The target is a MepB family protein from Myroides. Its binding site spans several strands and the loops around them, mixing aromatic side chains with many lysines and arginines.

Target sequence: MQIYLNHLQANVSISNPMTPLTELSPIHEKNEYNAHTFKIGEKKVIYRQAKITPKKIGLFVAIWKRNKQGITQPYQTDDAFDFMMISVQTDKCNGYFLFPKEVLGSLGIISTNNKEGKRGMRVYPTLETDMNKQALKTYHSQISFFHVVK

The starting design is a helical minibinder of 65 residues: QITFKEYLKEQGYSDEAIADLEELYEIYQRYSGGGSSAVAKFFKNMSGKDLDDVFEIFEDYLDDQ

Here is the predicted structure of the unmutated complex.
Amino acid sequence: MQIYLNHLQANVSISNPMTPLTELSPIHEKNEYNAHTFKIGEKKVIYRQAKITPKKIGLFVAIWKRNKQGITQPYQTDDAFDFMMISVQTDKCNGYFLFPKEVLGSLGIISTNNKEGKRGMRVYPTLETDMNKQALKTYHSQISFFHVVK
Amino acid sequence: QITFKEYLKEQGYSDEAIADLEELYEIYQRYSGGGSSAVAKFFKNMSGKDLDDVFEIFEDYLDDQ
């Protein structure tokens, strides 16, 4: 996790090395995704680490929350966050997606007035030879938000 | 464009697992559509780990449709 937070702080246009990273807080129910929230300056970030799964290409990440009644739901447009940060580490790739909330809405990932969002999703950091049409479309929708980390 | 049961068979799930997952998927569809409070509460009582596992299966199936 720390290598991705360091890269975000130093290298991405929403911050610089002087911009404080604060309020780093784990979400214990989603420990398998190393789930946290934090702030960078005044921007609120939802953090997840995506998982390699054996059955399907791409990495899976859980992106659901519990409401005040404890019922699971997608994140939604009026939730208090600015970015979703999804780190990935494979044999071939190390980096993270940084999705603005507006982009998550346009991709149908979070709930909008017209459509319920998703409780989990796949991210595709690299092109693979066995991608179907759906996976390839999703890759192209995501890749411009990807940041490589050495 | 296959049924959820056909999808699960292709993924190699046992007949017992398919029956359980079909029951959960029916509840999920009612839950998402604003079904009864009893239906909504079923998922409320599941652990985060179990929810992650079933949501992976459900979201993968829905994405393939």

The binder's fourth helix lies across target F60 and W64, among target K56, K118 and R122, while its second and third helices reach target I71 and T72. Every structure and change in binding described here is predicted, and none is measured. Each mutant is made from the best design so far, called the incumbent, and substitutions always refer to the binder.

What's the likely effect of G48→D? Likely a gain in binding. At the start of the fourth helix, glycine offers only a backbone hydrogen bond to target E29. Aspartate instead rests against target W64 and forms a salt bridge with target R66, which probably outweighs the contact lost between binder L51 and target T72. This mutant becomes the incumbent.

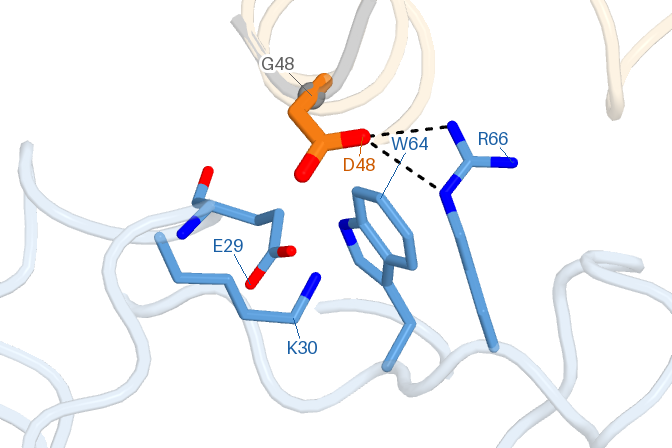
G48→D, with the old side chain in gray, the new one in orange, and target E29, K30, W64 and R66 in blue. The close-ups each come from a single predicted structure, whose polar contacts are dashed; the text follows the consensus of the predictions, so the two can differ.

What is the expected effect of Q11→F, Y28→E, S32→V and D60→H together? They are expected to diminish binding greatly. In the incumbent, Q11 and S32 only graze the target, Y28 lies against target R119, and D60 forms salt bridges with target K56 and R122. The mutant cannot be placed reliably on the target, so the loss of those bridges is only one possible cause.

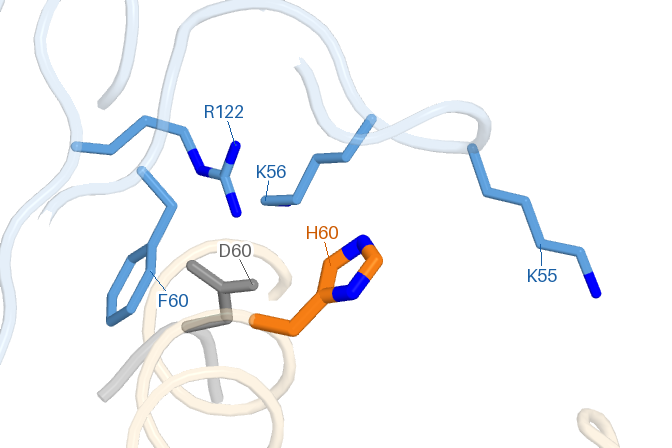
D60→H with target K55, K56, F60 and R122.

Is A40→W an improvement over the incumbent? No, it is predicted to be on par. Both side chains touch target I71 from the third helix, but with tryptophan present, binder Y31 loses its contacts with target I71 and T72. The extra bulk seems to bring no net benefit, and alanine stays.

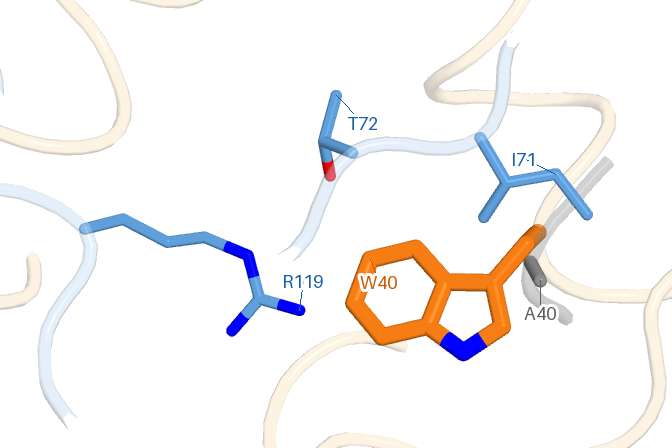
A40→W with target I71, T72 and R119.

Would D60→L with D63→M hurt the binder's grip? Yes, predicted binding weakens sharply. These fourth-helix aspartates pair with positive charges, D60 with target K56 and R122, and D63 with target K118. Hydrophobic replacements cannot form salt bridges, a plausible explanation, though the mutant yields no trustworthy bound structure to inspect.

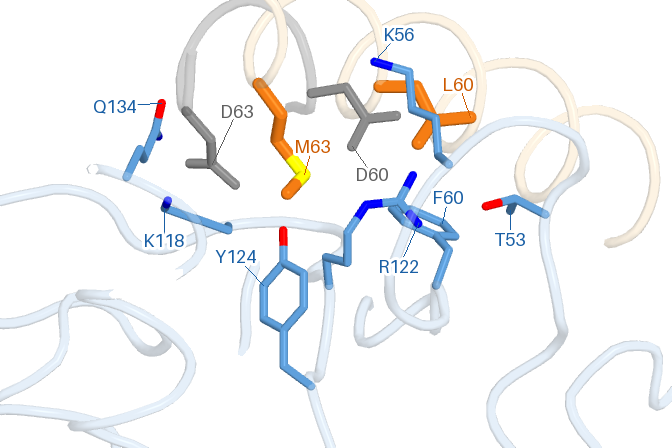
D60→L and D63→M with target K56, F60, K118, R122 and Q134.

Does combining D48→W, K49→H, D52→M and E59→N leave binding unchanged? No, computed binding goes far down. The incumbent's D48 pairs with target R66 and its K49 with target E32, while D52 hydrogen-bonds to target W64 and E59 to the backbone of target R119. Much of the fourth helix's polar chemistry changes at once, and without a dependable model of the complex, no single substitution can be blamed.

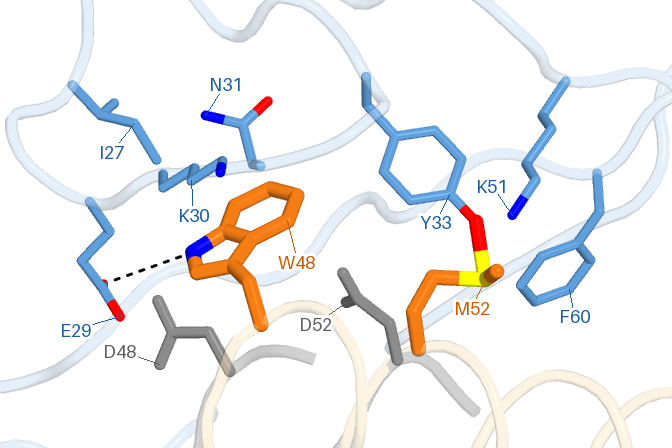
D48→W and D52→M with target E29, K30, Y33, K51 and F60.

How do D52→N and E56→M alter the way the binder recognises the target? Recognition is predicted to improve. Binder D52 sits close to the like charge of target E32. Neutral asparagine hydrogen-bonds to that glutamate while keeping the bond to target W64 and the contact with target Y33. Methionine at 56 gives up a salt bridge to target R122 but stays against target F60. Relief of repulsion may contribute, although binder D53 now approaches target E32 and neither substitution is tested alone. Both are carried forward.

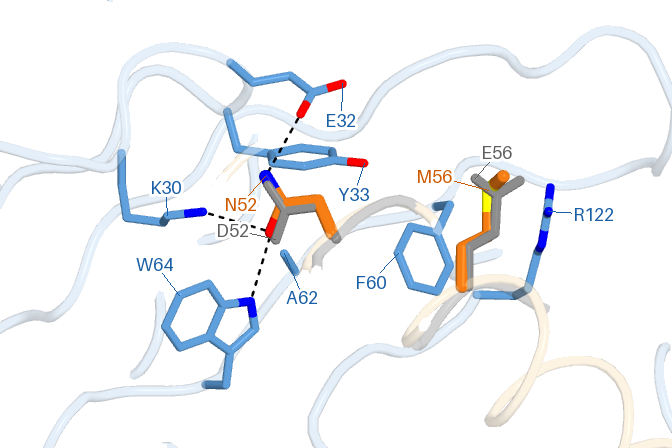
D52→N and E56→M with target E32, Y33, F60, W64 and R122.

What's the likely effect of N52→L with F55→Y? Likely a large loss in binding. Leucine trades hydrogen bonds to target E32 and W64 for nonpolar contact with target F60, A62 and W64. Tyrosine keeps phenylalanine's contacts and adds a hydrogen bond to target T72, but the backbones of binder K44 and M46 let go of target R66. The new contacts apparently fail to repay the lost hydrogen bonds.

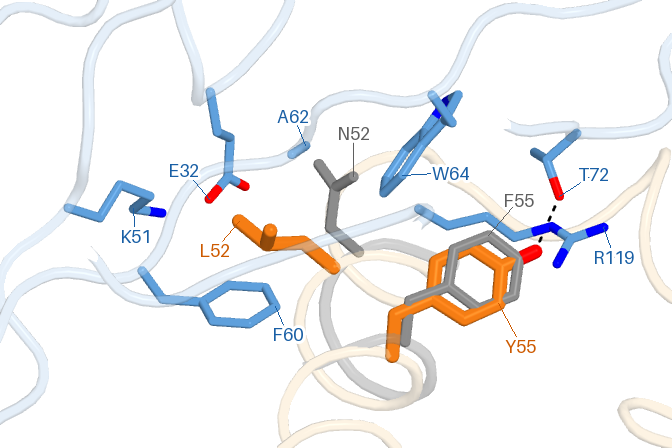
N52→L and F55→Y with target E32, F60, A62, W64, T72 and R119.

In brief, what should Q11→M, I27→A, K41→Q and K44→A do to binding? They are expected to enhance it. In the first helix, M11 keeps a backbone hydrogen bond to target K55 and now also nestles against it. In the third, A44 keeps its backbone bond to target R66 and exchanges contacts with target Q69 and G70 for one with target I71. Positions 27 and 41 make no lasting target contact before or after. Added nonpolar contact may help, but the credit belongs to the set, and all four enter the incumbent.

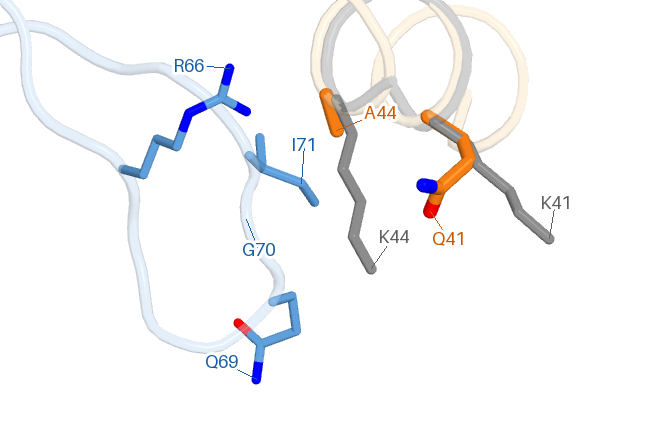
K44→A and K41→Q with target R66, Q69, G70 and I71.

Is the mutant carrying M56→L and D60→K an improvement? No, it is predicted to be a long step backward. Binder M56 lies against target T53 and F60, and D60 pairs with target K56 and R122. A lysine would plausibly repel those positive residues, but no reliable bound arrangement emerges, and leucine's share is unknown.

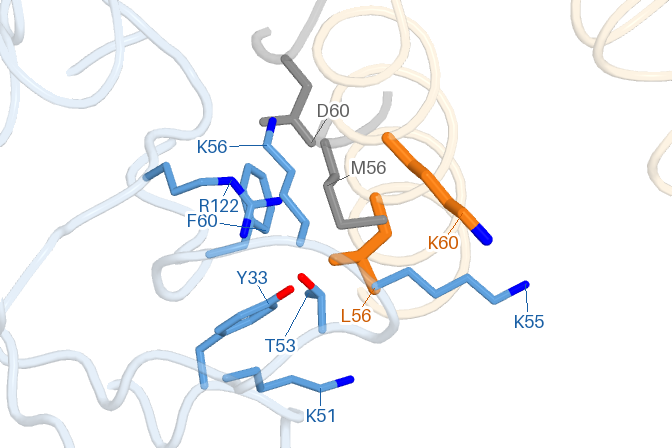
M56→L and D60→K with target T53, K56, F60 and R122.

Would Y31→E with S32→V loosen the binder's hold? No, modelled binding holds about steady. In the second helix, tyrosine's contact with target I71 and hydrogen bonds to target T72 give way to a salt bridge with target R119. Valine touches target E116 where serine hydrogen-bonds to it. The exchanges may roughly cancel, and the incumbent stays.

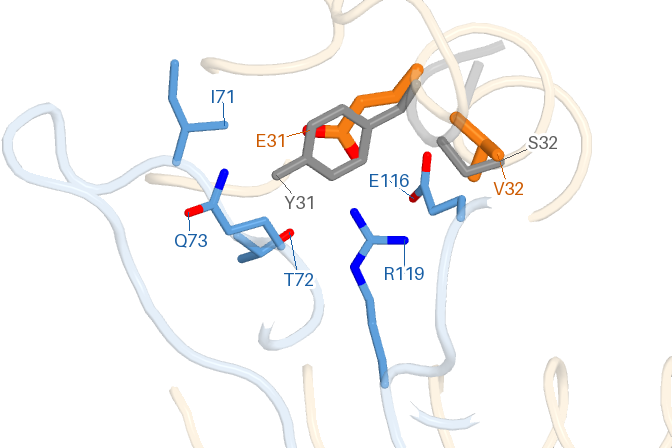
Y31→E and S32→V with target I71, T72, E116 and R119.

Do M46→R and L51→V leave binding unchanged? No, predicted binding falls steeply. Loop position 46 keeps its backbone bond to target R66, and valine still touches target W64, so the direct contacts explain little. Elsewhere, binder S32 and A44 lose contacts with target E116 and I71, respectively, and binder K49 nears the like charge of target K51. A smaller side chain at 51 or an added positive charge near target R66 could be responsible.

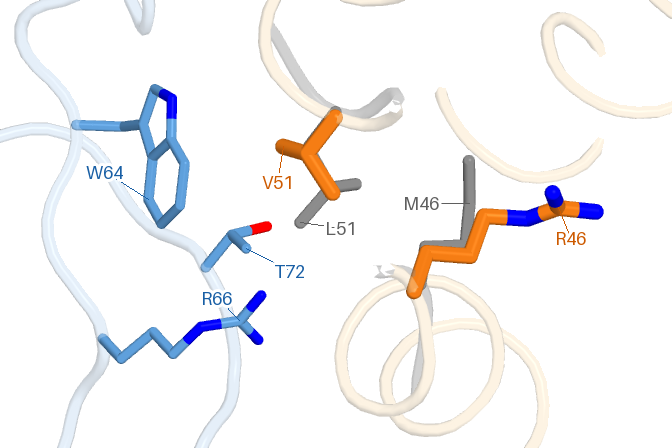
L51→V and M46→R with target W64, R66 and T72.

How do M11→E, A40→M, L51→Q and D63→L alter recognition? It is predicted to worsen greatly. Position 11 leaves target K55 for a salt bridge with target K56, and position 40 stays on target I71. Glutamine at 51 abandons target W64 to hydrogen-bond with target T72, while leucine at 63 swaps the salt bridge to target K118 for contact with target Q134. Binder Y31 also loses its hold on target I71 and T72, so several losses may add up.

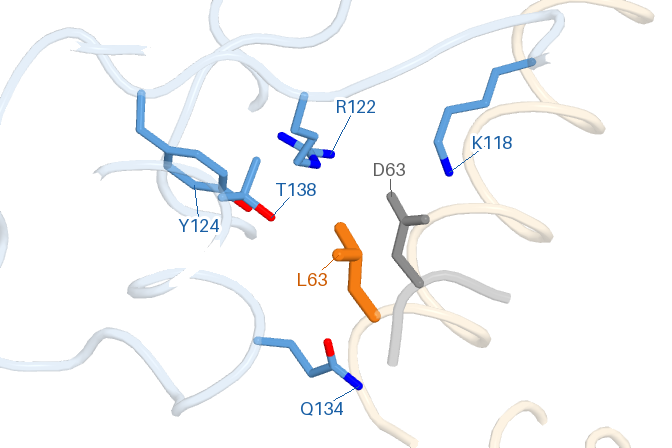
D63→L with target K118, R122, Y124, Q134 and T138.

What's the likely effect of N52→M alone? Likely a large loss in binding. Methionine reaches target Y33 and F60 but drops asparagine's hydrogen bonds to target E32 and W64. This isolated substitution suggests that, despite its aromatic surroundings, the position needs a compact polar group more than a hydrophobic one.

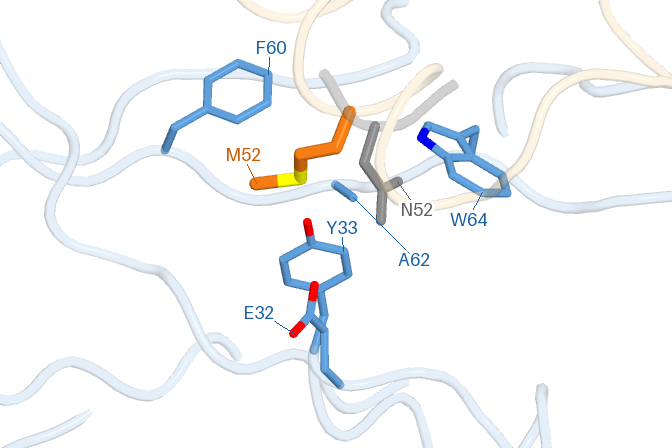
N52→M with target E32, Y33, F60, A62 and W64.

What is the expected effect of L51→Q by itself? It is expected to diminish binding. Glutamine gains a hydrogen bond to target T72 but loses leucine's contact with target W64. Binder A44, M46 and N52 also each lose an interaction, with target I71, R66 and E32, respectively. Covering the tryptophan ring with a nonpolar side chain appears to be worth more than the new bond.

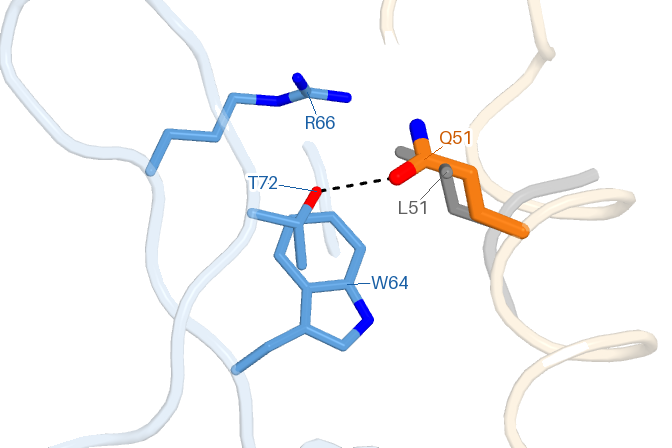
L51→Q with target W64, R66 and T72.

Does the mutant with M11→E, D15→E, G34→L and E59→Y improve on the incumbent? No, it is computed to be much worse. Tyrosine at 59 keeps the hydrogen bond to the backbone of target R119 but cannot keep glutamate's salt bridge with target K118. Position 11 retains only its backbone bond to target K55, and positions 15 and 34 have no steady partner on the target. Binder L51 gains contact with target T72, but Y28 parts from target R119 and Y31 from target I71. The missing bridge is one suspect among several.

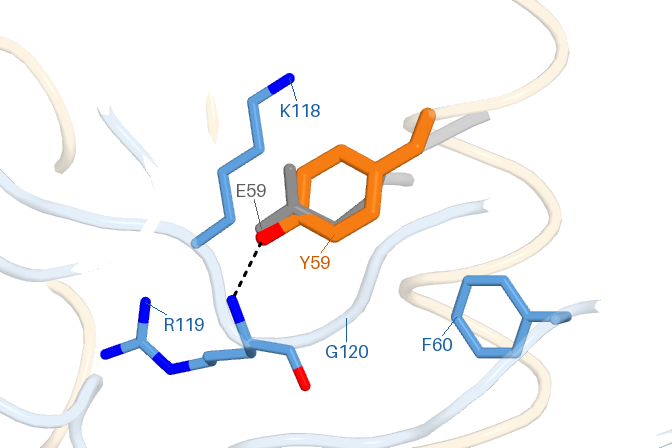
E59→Y with target F60, K118, R119 and G120.

Would S32→H hurt the binder's grip? No, binding is predicted to stay about level. Histidine preserves serine's hydrogen bond to target E116 and also leans against that residue, while binder N52 fits less closely against target E32. Little seems to change on balance, and serine stays.

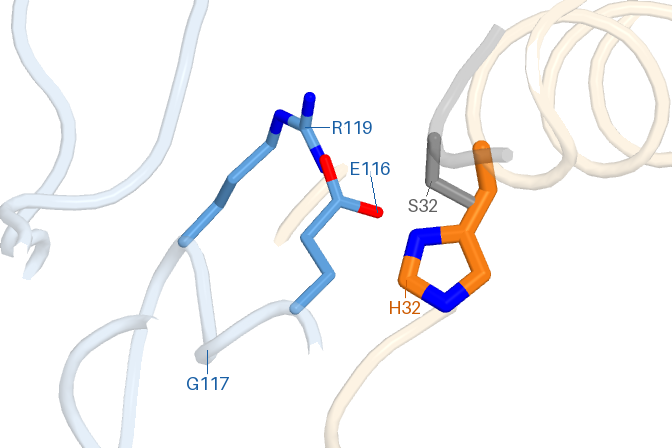
S32→H with target E116, G117 and R119.

Does Y31→L with S32→V leave binding unchanged? No, predicted binding goes up, and this mutant becomes the incumbent. The contacts do not explain why. Both new side chains merely brush the target, the hydrogen bonds to target T72 and E116 disappear, and binder Y28 loses its hydrogen bond to target R119. The same valine brings no gain alongside E31, which suggests that leucine matters in this pairing.

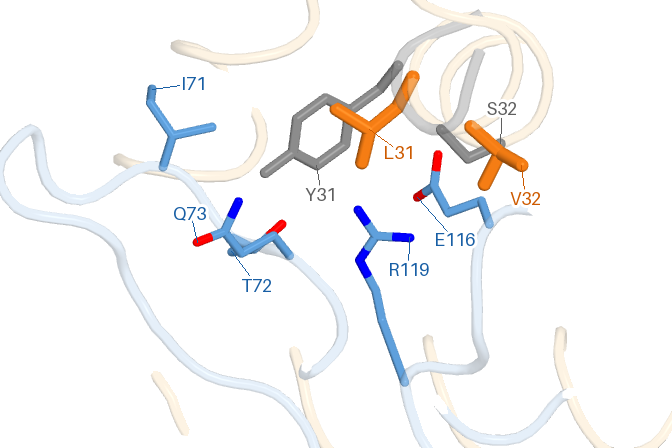
Y31→L and S32→V with target I71, T72, E116 and R119.

How do N52→G and D63→N alter recognition of the target? Modelled recognition worsens. Glycine has no side chain to hydrogen-bond with target E32 and W64 or to meet target Y33, and asparagine at 63 loses the salt bridge to target K118. Binder D48 exchanges a hydrogen bond to target H28 for contact with target E29 and a salt bridge with target K30, apparently too little to compensate.

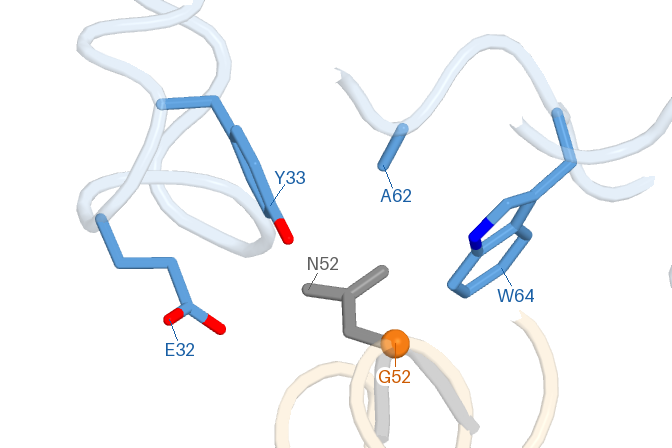
N52→G with target E32, Y33, A62 and W64.

What's the likely effect of L31→S, Q41→W, M46→Q and F55→Y? Likely a large loss in binding. In the incumbent, L31 and Q41 hardly reach the target, M46 bonds to target R66 through its backbone, and F55 sits among target W64, T72 and R119. The mutant has no credible placement on the target. Both mutants containing F55→Y fare badly, which casts suspicion on the added hydroxyl without isolating it.

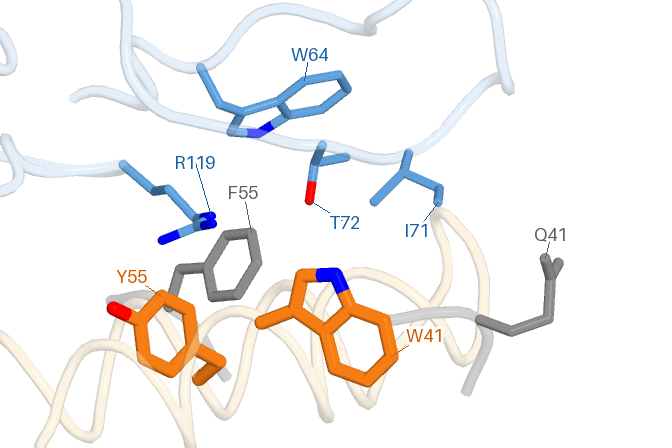
F55→Y and Q41→W with target W64, I71, T72 and R119.

The best design overall carries Q11→M, I27→A, Y31→L, S32→V, K41→Q, K44→A, G48→D, D52→N and E56→M. It is predicted to bind far better than the starting design, and its interface is modelled with confidence.

Final sequence: QITFKEYLKEMGYSDEAIADLEELYEAYQRLVGGGSSAVAQFFANMSDKDLNDVFMIFEDYLDDQ

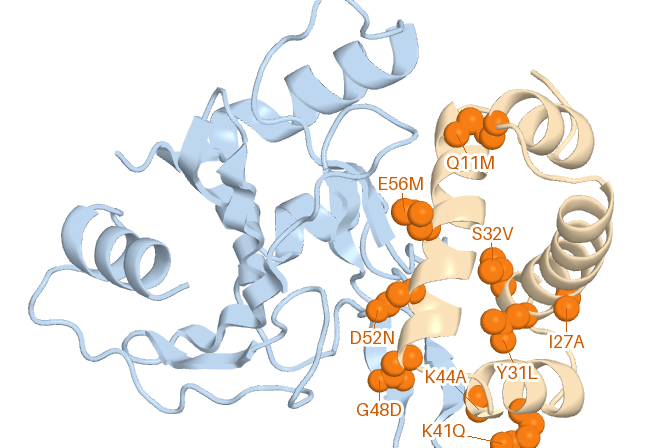
The whole final complex, with the target in pale blue, the binder in pale orange, and side chains that differ from the start as orange spheres.

The predictions favor a binder whose fourth helix carries the interface. The clearest evidence, from single substitutions, supports aspartate at 48 beside target R66, leucine at 51 against target W64, and asparagine at 52 hydrogen-bonding to target E32 and W64. Combined substitutions point less firmly to phenylalanine at 55, methionine at 56 against target F60, and acidic residues at 59, 60 and 63 facing target K56, K118 and R122.

Around that helix, the favored design has methionine at 11 and tyrosine at 28, against target K55 and R119, and keeps backbone bonds from 44 and 46 to target R66. Binder positions 31, 32 and 40 tolerate more variety, with leucine and valine the preferred pair at 31 and 32. The predictions argue against hydrophobic residues or glycine at 52, a polar or smaller side chain at 51, and, more tentatively, tyrosine at 55 or removing the negative charges at 59, 60 and 63.